# Mutating a nanobody against a CENP-V/GFA domain protein

The surface this nanobody covered was built largely from strands, flanked by loops and a short helix. It offered leucine and phenylalanine side chains, exposed backbone and positively charged arginines. It belonged to a CENP-V/GFA domain-containing protein from Burkholderiales.

Target sequence: MSGEAPSEEACAWQQGRCHCGAVRFEFVLASHKGVSCNCSYCVRKAALHHRVPAGNFRLLMGAEQLSSYRFGTMRARHFFCRTCGIHTHCHPRSAPGEVNVNLHCVDALQDVHIELSLHDGRGWAAVP

Starting nanobody: EVQLVESGGGLVQAGGSLRLSCVASGIILEDYYMAWYRQPPGNERDWVATIAGSTTNYADSVKGRFTVSRDNAKNTLYLQMNSLEPEDTATYYCWDMPDLIWGQGTLVTVSS

The predicted pose of the binder on its target:
Amino acid sequence: MSGEAPSEEACAWQQGRCHCGAVRFEFVLASHKGVSCNCSYCVRKAALHHRVPAGNFRLLMGAEQLSSYRFGTMRARHFFCRTCGIHTHCHPRSAPGEVNVNLHCVDALQDVHIELSLHDGRGWAAVP
Amino acid sequence: EVQLVESGGGLVQAGGSLRLSCVASGIILEDYYMAWYRQPPGNERDWVATIAGSTTNYADSVKGRFTVSRDNAKNTLYLQMNSLEPEDTATYYCWDMPDLIWGQGTLVTVSS
């Protein structure tokens, strides 16, 4: 059993950004865990997802620089910077009131061990 | 067609209060992520506050003075602004993250 969950005292707001810096956000890091999804879209975007309640996410800058992508059932919304293309977050299909943050956008986590797990999304609706 | 329409802006003296409204049509606001931003003259749009479900968050510069709330029956988002300062002068926008929709903005001017 590796990695302790952060205590309430350790649950501080973490900062994230796209590559060019135009989109900046904060979120509450709930644990040192990330999820990779192998659905047709997720394998191409190469994101490391960390799910938080939507109230634990705030977009500080660059809301007008975001673009979105939806496919299949059109319930999941994937957001990315329209300038540099970096995926920052999404509203996941299974929990639309939550936000999946891309942990690769968080500079402070570059040297931190993140426990990885796989979500098998290959059974989802085909690309339109 | 999805629209967000802000109102309630105006001229107010420092120390005063205003309540901004953002009425949505073509979408149901309910528990979705909504936010207020402001654009001071000649500057970029800055985040002010968010509401997602019952959870609210505020920029440090407005914390304790501004309150965001939502009336689902009226499909309306509110921003109550108290103890206004000249630095709060800006065009205020509401924003719907799921659909990336902005309102047209309402101007707030705080005179000293």

Residues are numbered sequentially along each chain, not by an antibody scheme. All structures were computer models, and all effects on binding were predicted from them rather than measured.

The starting design met the target through its three binding loops, CDR1 to CDR3, and through framework residues Tyr37, Trp47 and Trp102. It served as the first lead, and each candidate was built on the current lead and compared with it.

## Asn57Tyr/Pro98Glu/Leu100Asn

In CDR2, Asn57 touched target Trp13 and hydrogen-bonded to the backbone of target Gly55. In CDR3, Pro98 lay against target Arg77, making a backbone hydrogen bond, while Leu100 contacted target Leu66, Ser67, Ser68 and Phe79. The candidate came out far behind in the prediction and had no reliable binding arrangement. Placing polar asparagine on a partly hydrophobic patch was one plausible cost.

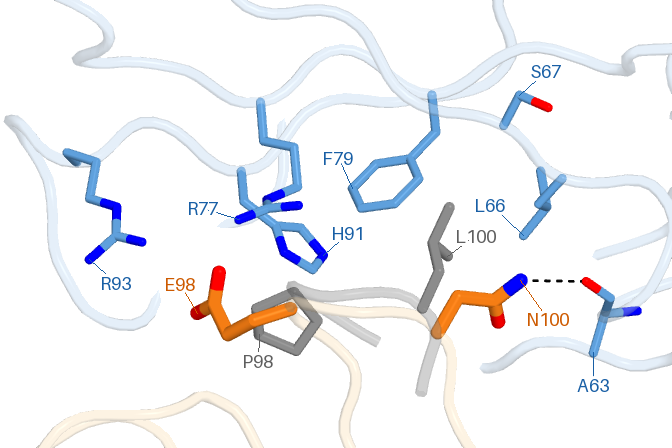
Leu100Asn and Pro98Glu near target Leu66, Arg77 and Phe79, with old side chains gray, new ones orange and target residues blue. Dashes in these pictures mark polar contacts in a single prediction; the text goes by what most predictions agree on, which may be fewer bonds.

## Tyr33Phe/Pro98Ile/Asp99Leu

Tyr33 in CDR1 rested on target Phe57 and hydrogen-bonded to the backbone of target Phe57 and Leu59. Pro98 touched target Arg77, with which Asp99 formed a salt bridge. This combination came out behind in the prediction. Phe33 lay against target Ala54, His91 and Pro96, Ile98 met target His91, and Leu99 only grazed the arginine. The lost hydrogen bonds and salt bridge, along with reduced packing by binder Trp95 and Met97, probably outweighed the new contacts.

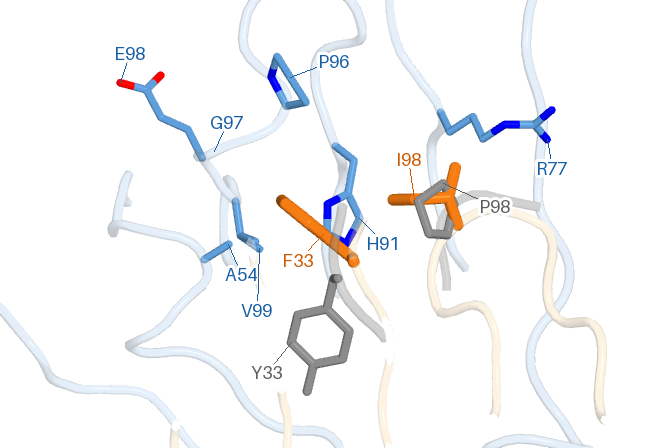
Tyr33Phe and Pro98Ile near target Ala54, Arg77, His91 and Pro96.

## Asp31Tyr/Tyr33Asn/Pro98Ile

Asp31 in CDR1 had no lasting contact, whereas Tyr33 and Pro98 engaged target Phe57 and Arg77, respectively. The prediction put this candidate far behind, without a dependable pose. Asparagine may have been too short and polar to replace the tyrosine.

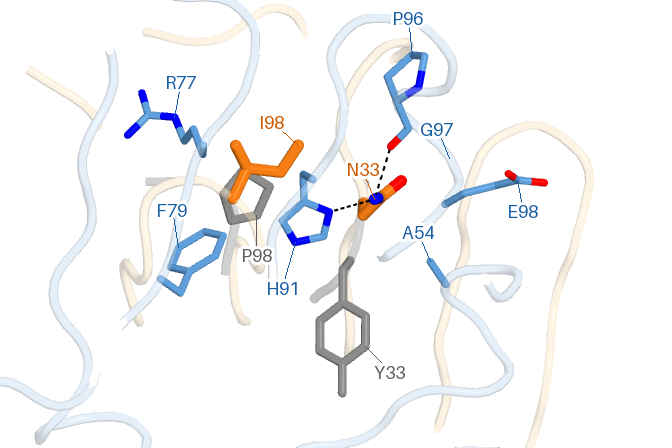
Tyr33Asn and Pro98Ile near target Ala54, Arg77 and His91.

## Tyr33Gln/Met97His/Leu100His

Tyr33 and the CDR3 residue Met97 both touched target Phe57, Met97 also reached target His89 and His91, and Leu100 covered target Leu66 and Phe79. Replacing them left the candidate far behind in the prediction. No convincing complex emerged, perhaps because so much nonpolar packing surface became polar at once.

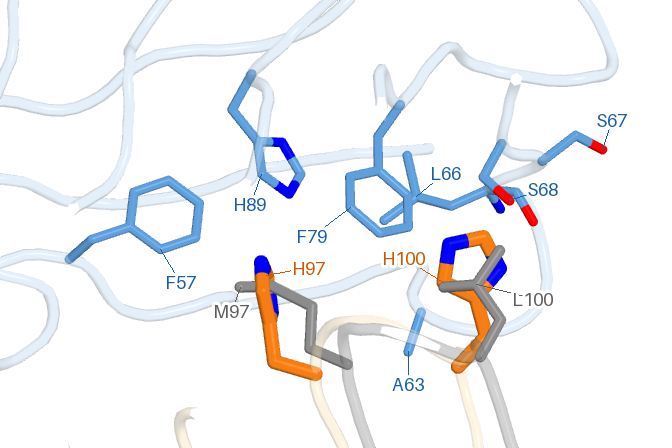
Met97His and Leu100His near target Phe57, Leu66, Phe79 and His89.

## Tyr32Arg

Tyr32 sat in CDR1 without steadily touching the target. The arginine variant came out ahead in the prediction and became the current lead. Arg32 made no steady contact either, and neighboring Tyr33 lost its hydrogen bond to target Leu59, so the contacts did not explain the gain.

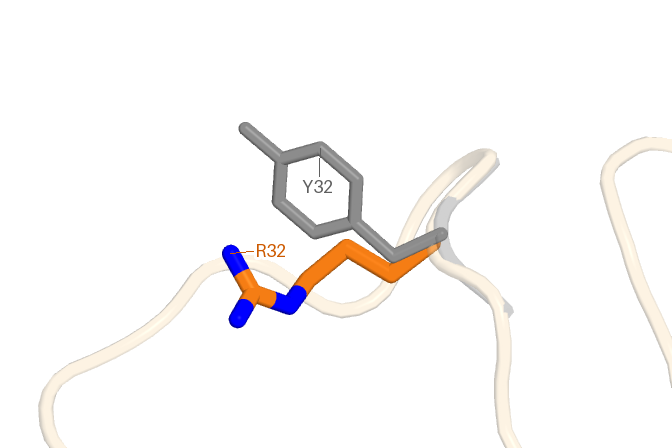
Tyr32Arg, with no target residue close enough to be drawn.

## Tyr58Glu/Pro98Leu/Asp99Val

Binder Tyr58 in CDR2 only brushed target Arg58. Pro98 touched target Arg77 and His91, and Asp99 paired with that arginine. This candidate fell far behind in the prediction. Glu58 remained marginal and Leu98 kept the proline's contacts, but Val99 could not form the salt bridge, a likely cost. Binder Asn57 also lost target Trp13, and Leu100 lost target Ser68.

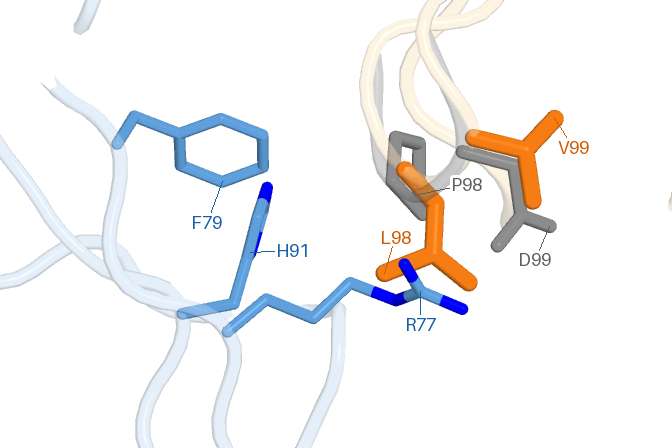
Pro98Leu and Asp99Val near target Arg77, Phe79 and His91.

## Tyr33Met/Asp99Glu/Leu100Asp

Tyr33 lay against target Ala54 and Phe57, Asp99 paired with target Arg77, and Leu100 covered target Leu66 and Phe79. The result came out far behind in the prediction, with no trustworthy pose. Glutamate preserved the charge at 99, but aspartate at 100 brought a charge to a hydrophobic spot, where shedding water would be costly.

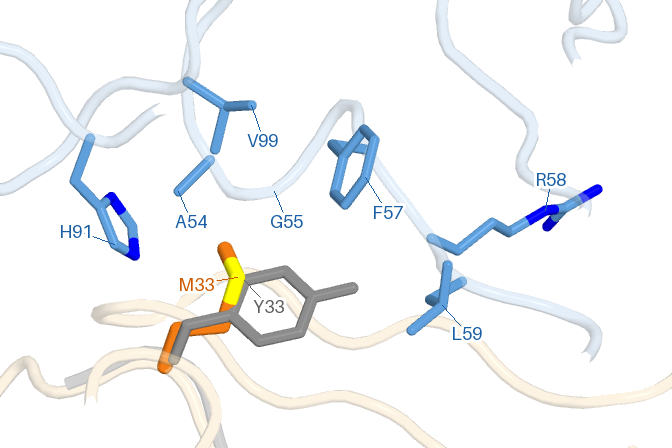
Tyr33Met, laid onto the earlier design's pose, near target Ala54, Phe57 and Leu59.

## Asn57Leu

Binder Asn57 touched target Trp13 and hydrogen-bonded to the backbone of target Gly55. This single mutation put the candidate far behind in the prediction. Leu57 contacted target Trp13 and Arg58, but the hydrogen bond was gone. Leucine is close to asparagine in size, which suggested that polarity mattered here.

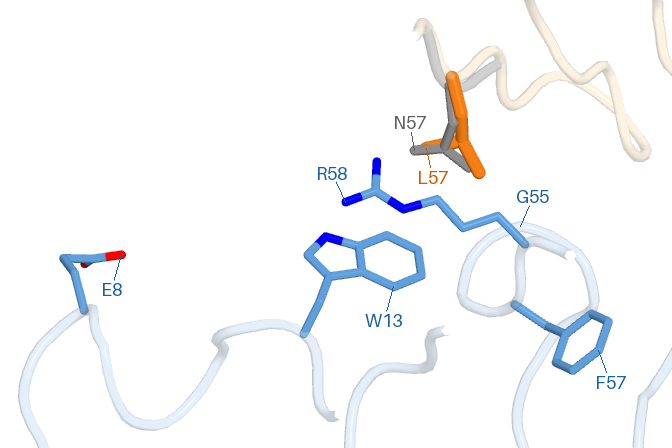
Asn57Leu near target Trp13, Gly55 and Arg58.

## Ala52Trp/Trp95Ile/Met97Tyr

Ala52 in CDR2 touched target Ala54. In CDR3, Trp95 covered target Leu59, Ala63 and Leu66, while Met97 reached target Phe57, Phe79, His89 and His91. In the prediction the candidate landed far behind and could not be placed with confidence. Shrinking Trp95 while enlarging Met97 may have spoiled the central fit.

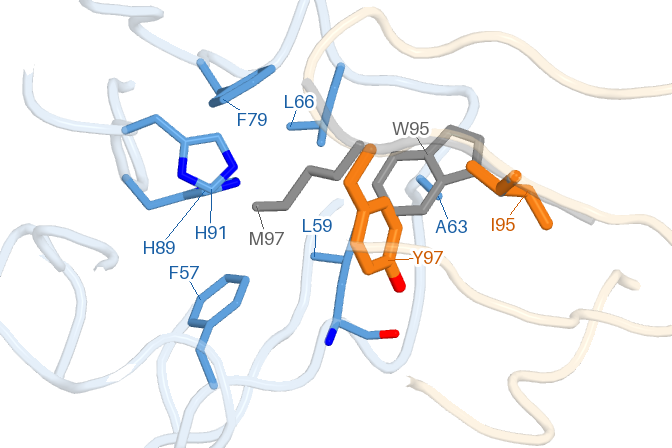
Met97Tyr and Trp95Ile, laid onto the earlier design's pose, near target Phe57, Leu59, Leu66 and His91.

## Tyr33Phe/Ala52Glu/Thr55Leu

Tyr33 hydrogen-bonded to target Phe57 and, like Ala52, touched target Ala54. Thr55 in CDR2 rested on target Gly55. The trio came out far behind in the prediction and yielded no reliable complex. Putting a charge beside the target's nonpolar alanine may have contributed.

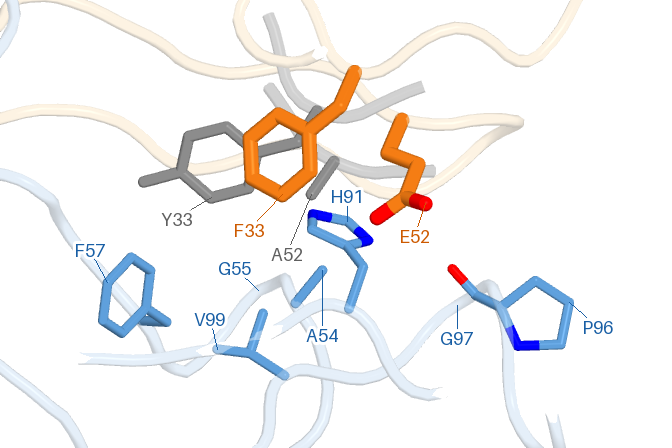
Tyr33Phe and Ala52Glu near target Ala54, Gly55 and Phe57.

## Tyr33Trp/Asn57Asp/Pro98Trp

Tyr33 engaged target Ala54 and Phe57, Asn57 met target Trp13 and Gly55, and Pro98 touched target Arg77 and His91. This candidate came out ahead in the prediction, and all three mutations entered the current lead.

Trp33 gave up the tyrosine's hydrogen bond but extended its packing to target His91, Gly97, Glu98 and Val99. Asp57 switched to a salt bridge with target Arg58, and Trp98 kept the proline's contacts. In the framework, Trp47 gained a backbone hydrogen bond with target Leu60 and Arg45 reached target Glu64, though Lys63 neared the like-charged target Arg58. Binder Ala52 and Thr55 lost their earlier packing. Broader coverage and the new charge pair probably helped, but their shares could not be separated.

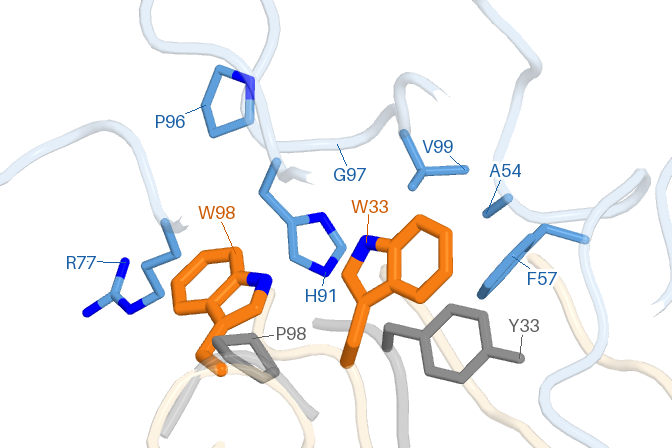
Tyr33Trp and Pro98Trp near target Phe57, Arg77, His91 and Val99.

## Thr55Gly/Asp57Ile/Asp99Leu

Thr55 now touched target Ala54, while Asp57 and Asp99 paired with target Arg58 and Arg77, respectively. The prediction placed this candidate far behind, with its pose uncertain. Hydrophobic replacements could support neither salt bridge, which was the likeliest explanation.

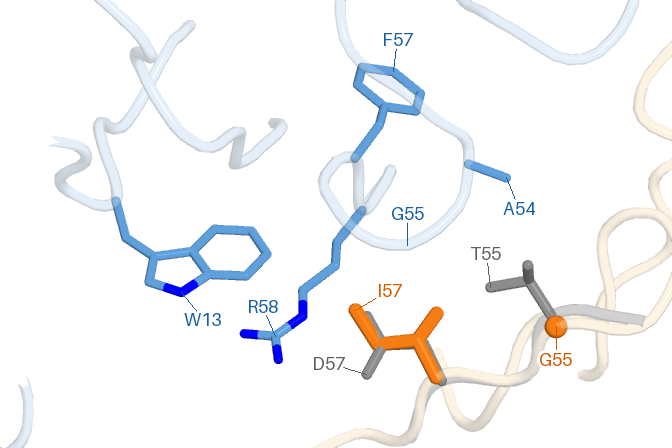
Asp57Ile and Thr55Gly, laid onto the earlier design's pose, near target Ala54, Gly55 and Arg58.

## Trp33Ile/Ala52Phe/Tyr58Phe

Trp33 spread from target Ala54 and Phe57 to His91 and the stretch from Gly97 to Val99. Binder Ala52 and Tyr58 only skimmed target Ala54 and Arg58, respectively. The candidate came out ahead in the prediction and, with all three mutations, became the current lead.

Ile33 retained target Ala54, His91 and Gly97, while Phe52 settled against target Ala54, Pro96 and Gly97. Phe58 stayed marginal. Shrinking one side chain may have made room for the other on the same patch. Binder Arg32 also lost an unfavorable closeness to target Arg77, while Leu100 let go of target Ser68.

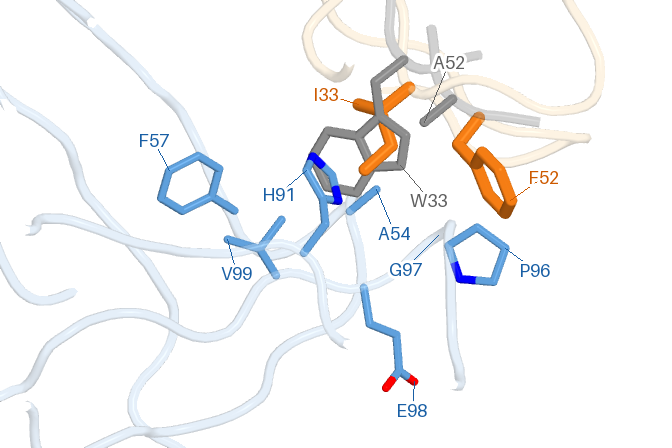
Trp33Ile and Ala52Phe near target Ala54, His91, Pro96 and Gly97.

## Asp31Pro/Asp99Asn/Leu100Arg

Asp31 lightly touched target Pro96, Asp99 paired with target Arg77, and Leu100 lay on target Leu66, Ser67 and Phe79. This set came out far behind in the prediction, lacking a credible pose. It neutralized the arginine's partner and added positive charge next door, either of which could have hurt.

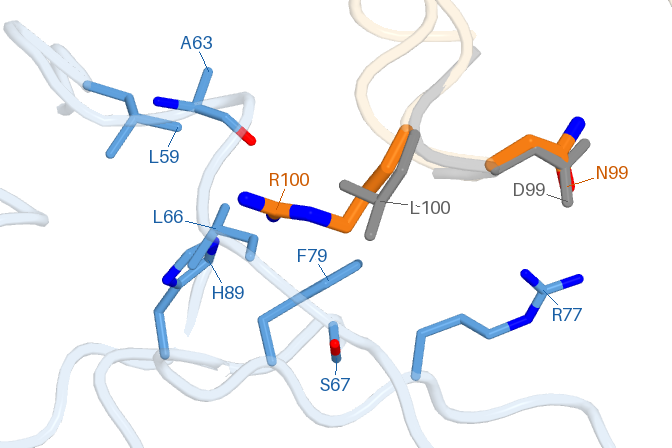
Leu100Arg and Asp99Asn, laid onto the earlier design's pose, near target Leu66, Arg77 and Phe79.

## Leu100Arg

Here only Leu100, with its contacts to target Leu66, Ser67 and Phe79, was replaced. The candidate finished far behind in the prediction and again had no dependable pose. This mutation was therefore enough by itself to disrupt the modelled interface, probably because a long, charged side chain fitted the patch poorly.

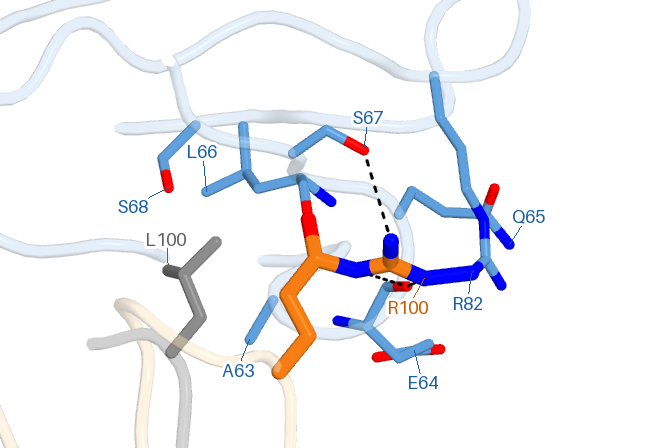
Leu100Arg near target Leu66, Ser67 and Ser68.

## Asp31Val/Asp57Ser/Leu100Ile

Asp31 grazed target Pro96, Asp57 paired with target Arg58, and Leu100 touched target Leu66, Ser67 and Phe79. Together the mutations came out far behind in the prediction, and no reliable pose was found. Serine removed the charge needed for a salt bridge, and isoleucine, although hydrophobic, branches differently from leucine. Either could have been responsible.

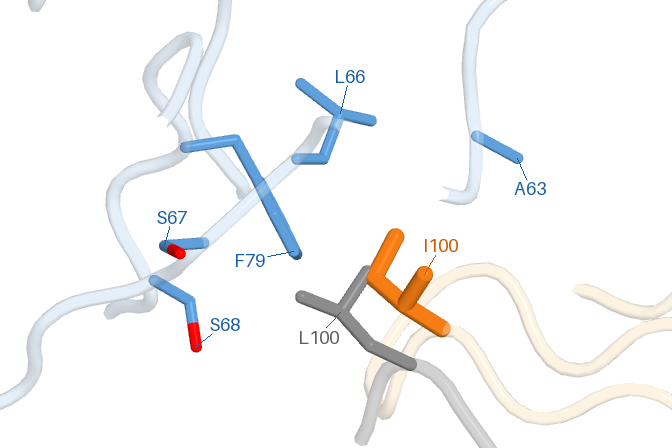
Leu100Ile near target Leu66, Ser67 and Phe79.

## The final design

The best design overall was the lead produced by Trp33Ile/Ala52Phe/Tyr58Phe. Relative to the start, it carried Tyr32Arg/Tyr33Ile/Ala52Phe/Asn57Asp/Tyr58Phe/Pro98Trp. It came out far ahead of that design in the prediction, and its interface was modelled with confidence.

Final sequence: EVQLVESGGGLVQAGGSLRLSCVASGIILEDRIMAWYRQPPGNERDWVATIFGSTTDFADSVKGRFTVSRDNAKNTLYLQMNSLEPEDTATYYCWDMWDLIWGQGTLVTVSS

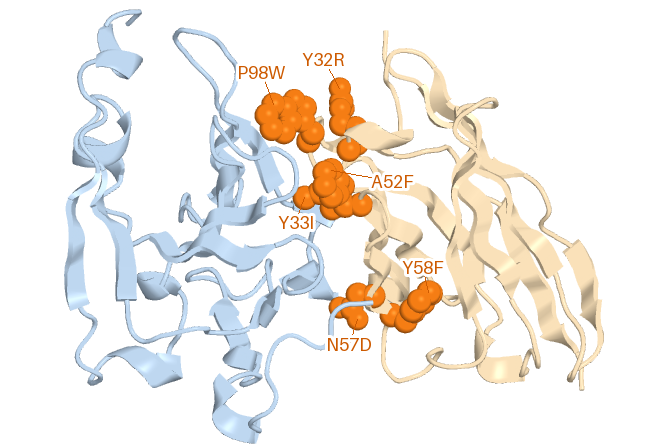
The whole final complex, with the target pale blue, the binder pale orange and side chains that differ from the start as orange spheres.

## What this target wants from a binder

The predictions favored a hydrophobic center in CDR3: Trp95 on target Leu59, Ala63 and Leu66, Met97 on target Phe57 and His91, and Leu100 on target Leu66 and Phe79. Every candidate that altered these positions fell far behind, although only Leu100Arg was tried alone. Framework Tyr37 and Trp47 added hydrogen bonds to the target backbone at Leu59 and Leu60, and Trp102 covered the target helix. These three were never mutated.

Around that center, the predictions favored aspartates at binder positions 57 and 99, facing target Arg58 and Arg77. They also favored Ile33 with aromatic Phe52 near target Ala54 and Gly97, and Trp98 along target Arg75 to Arg77 and His91. These gains came in combinations, so no single mutation earned the credit. Arg32 helped on its own, for reasons the contacts left unclear.

The changes to avoid, as far as the predictions showed, were charged or polar residues at binder position 100, hydrophobic ones at 57, and loss of the negative charge at 99, though that last change was never tried in isolation.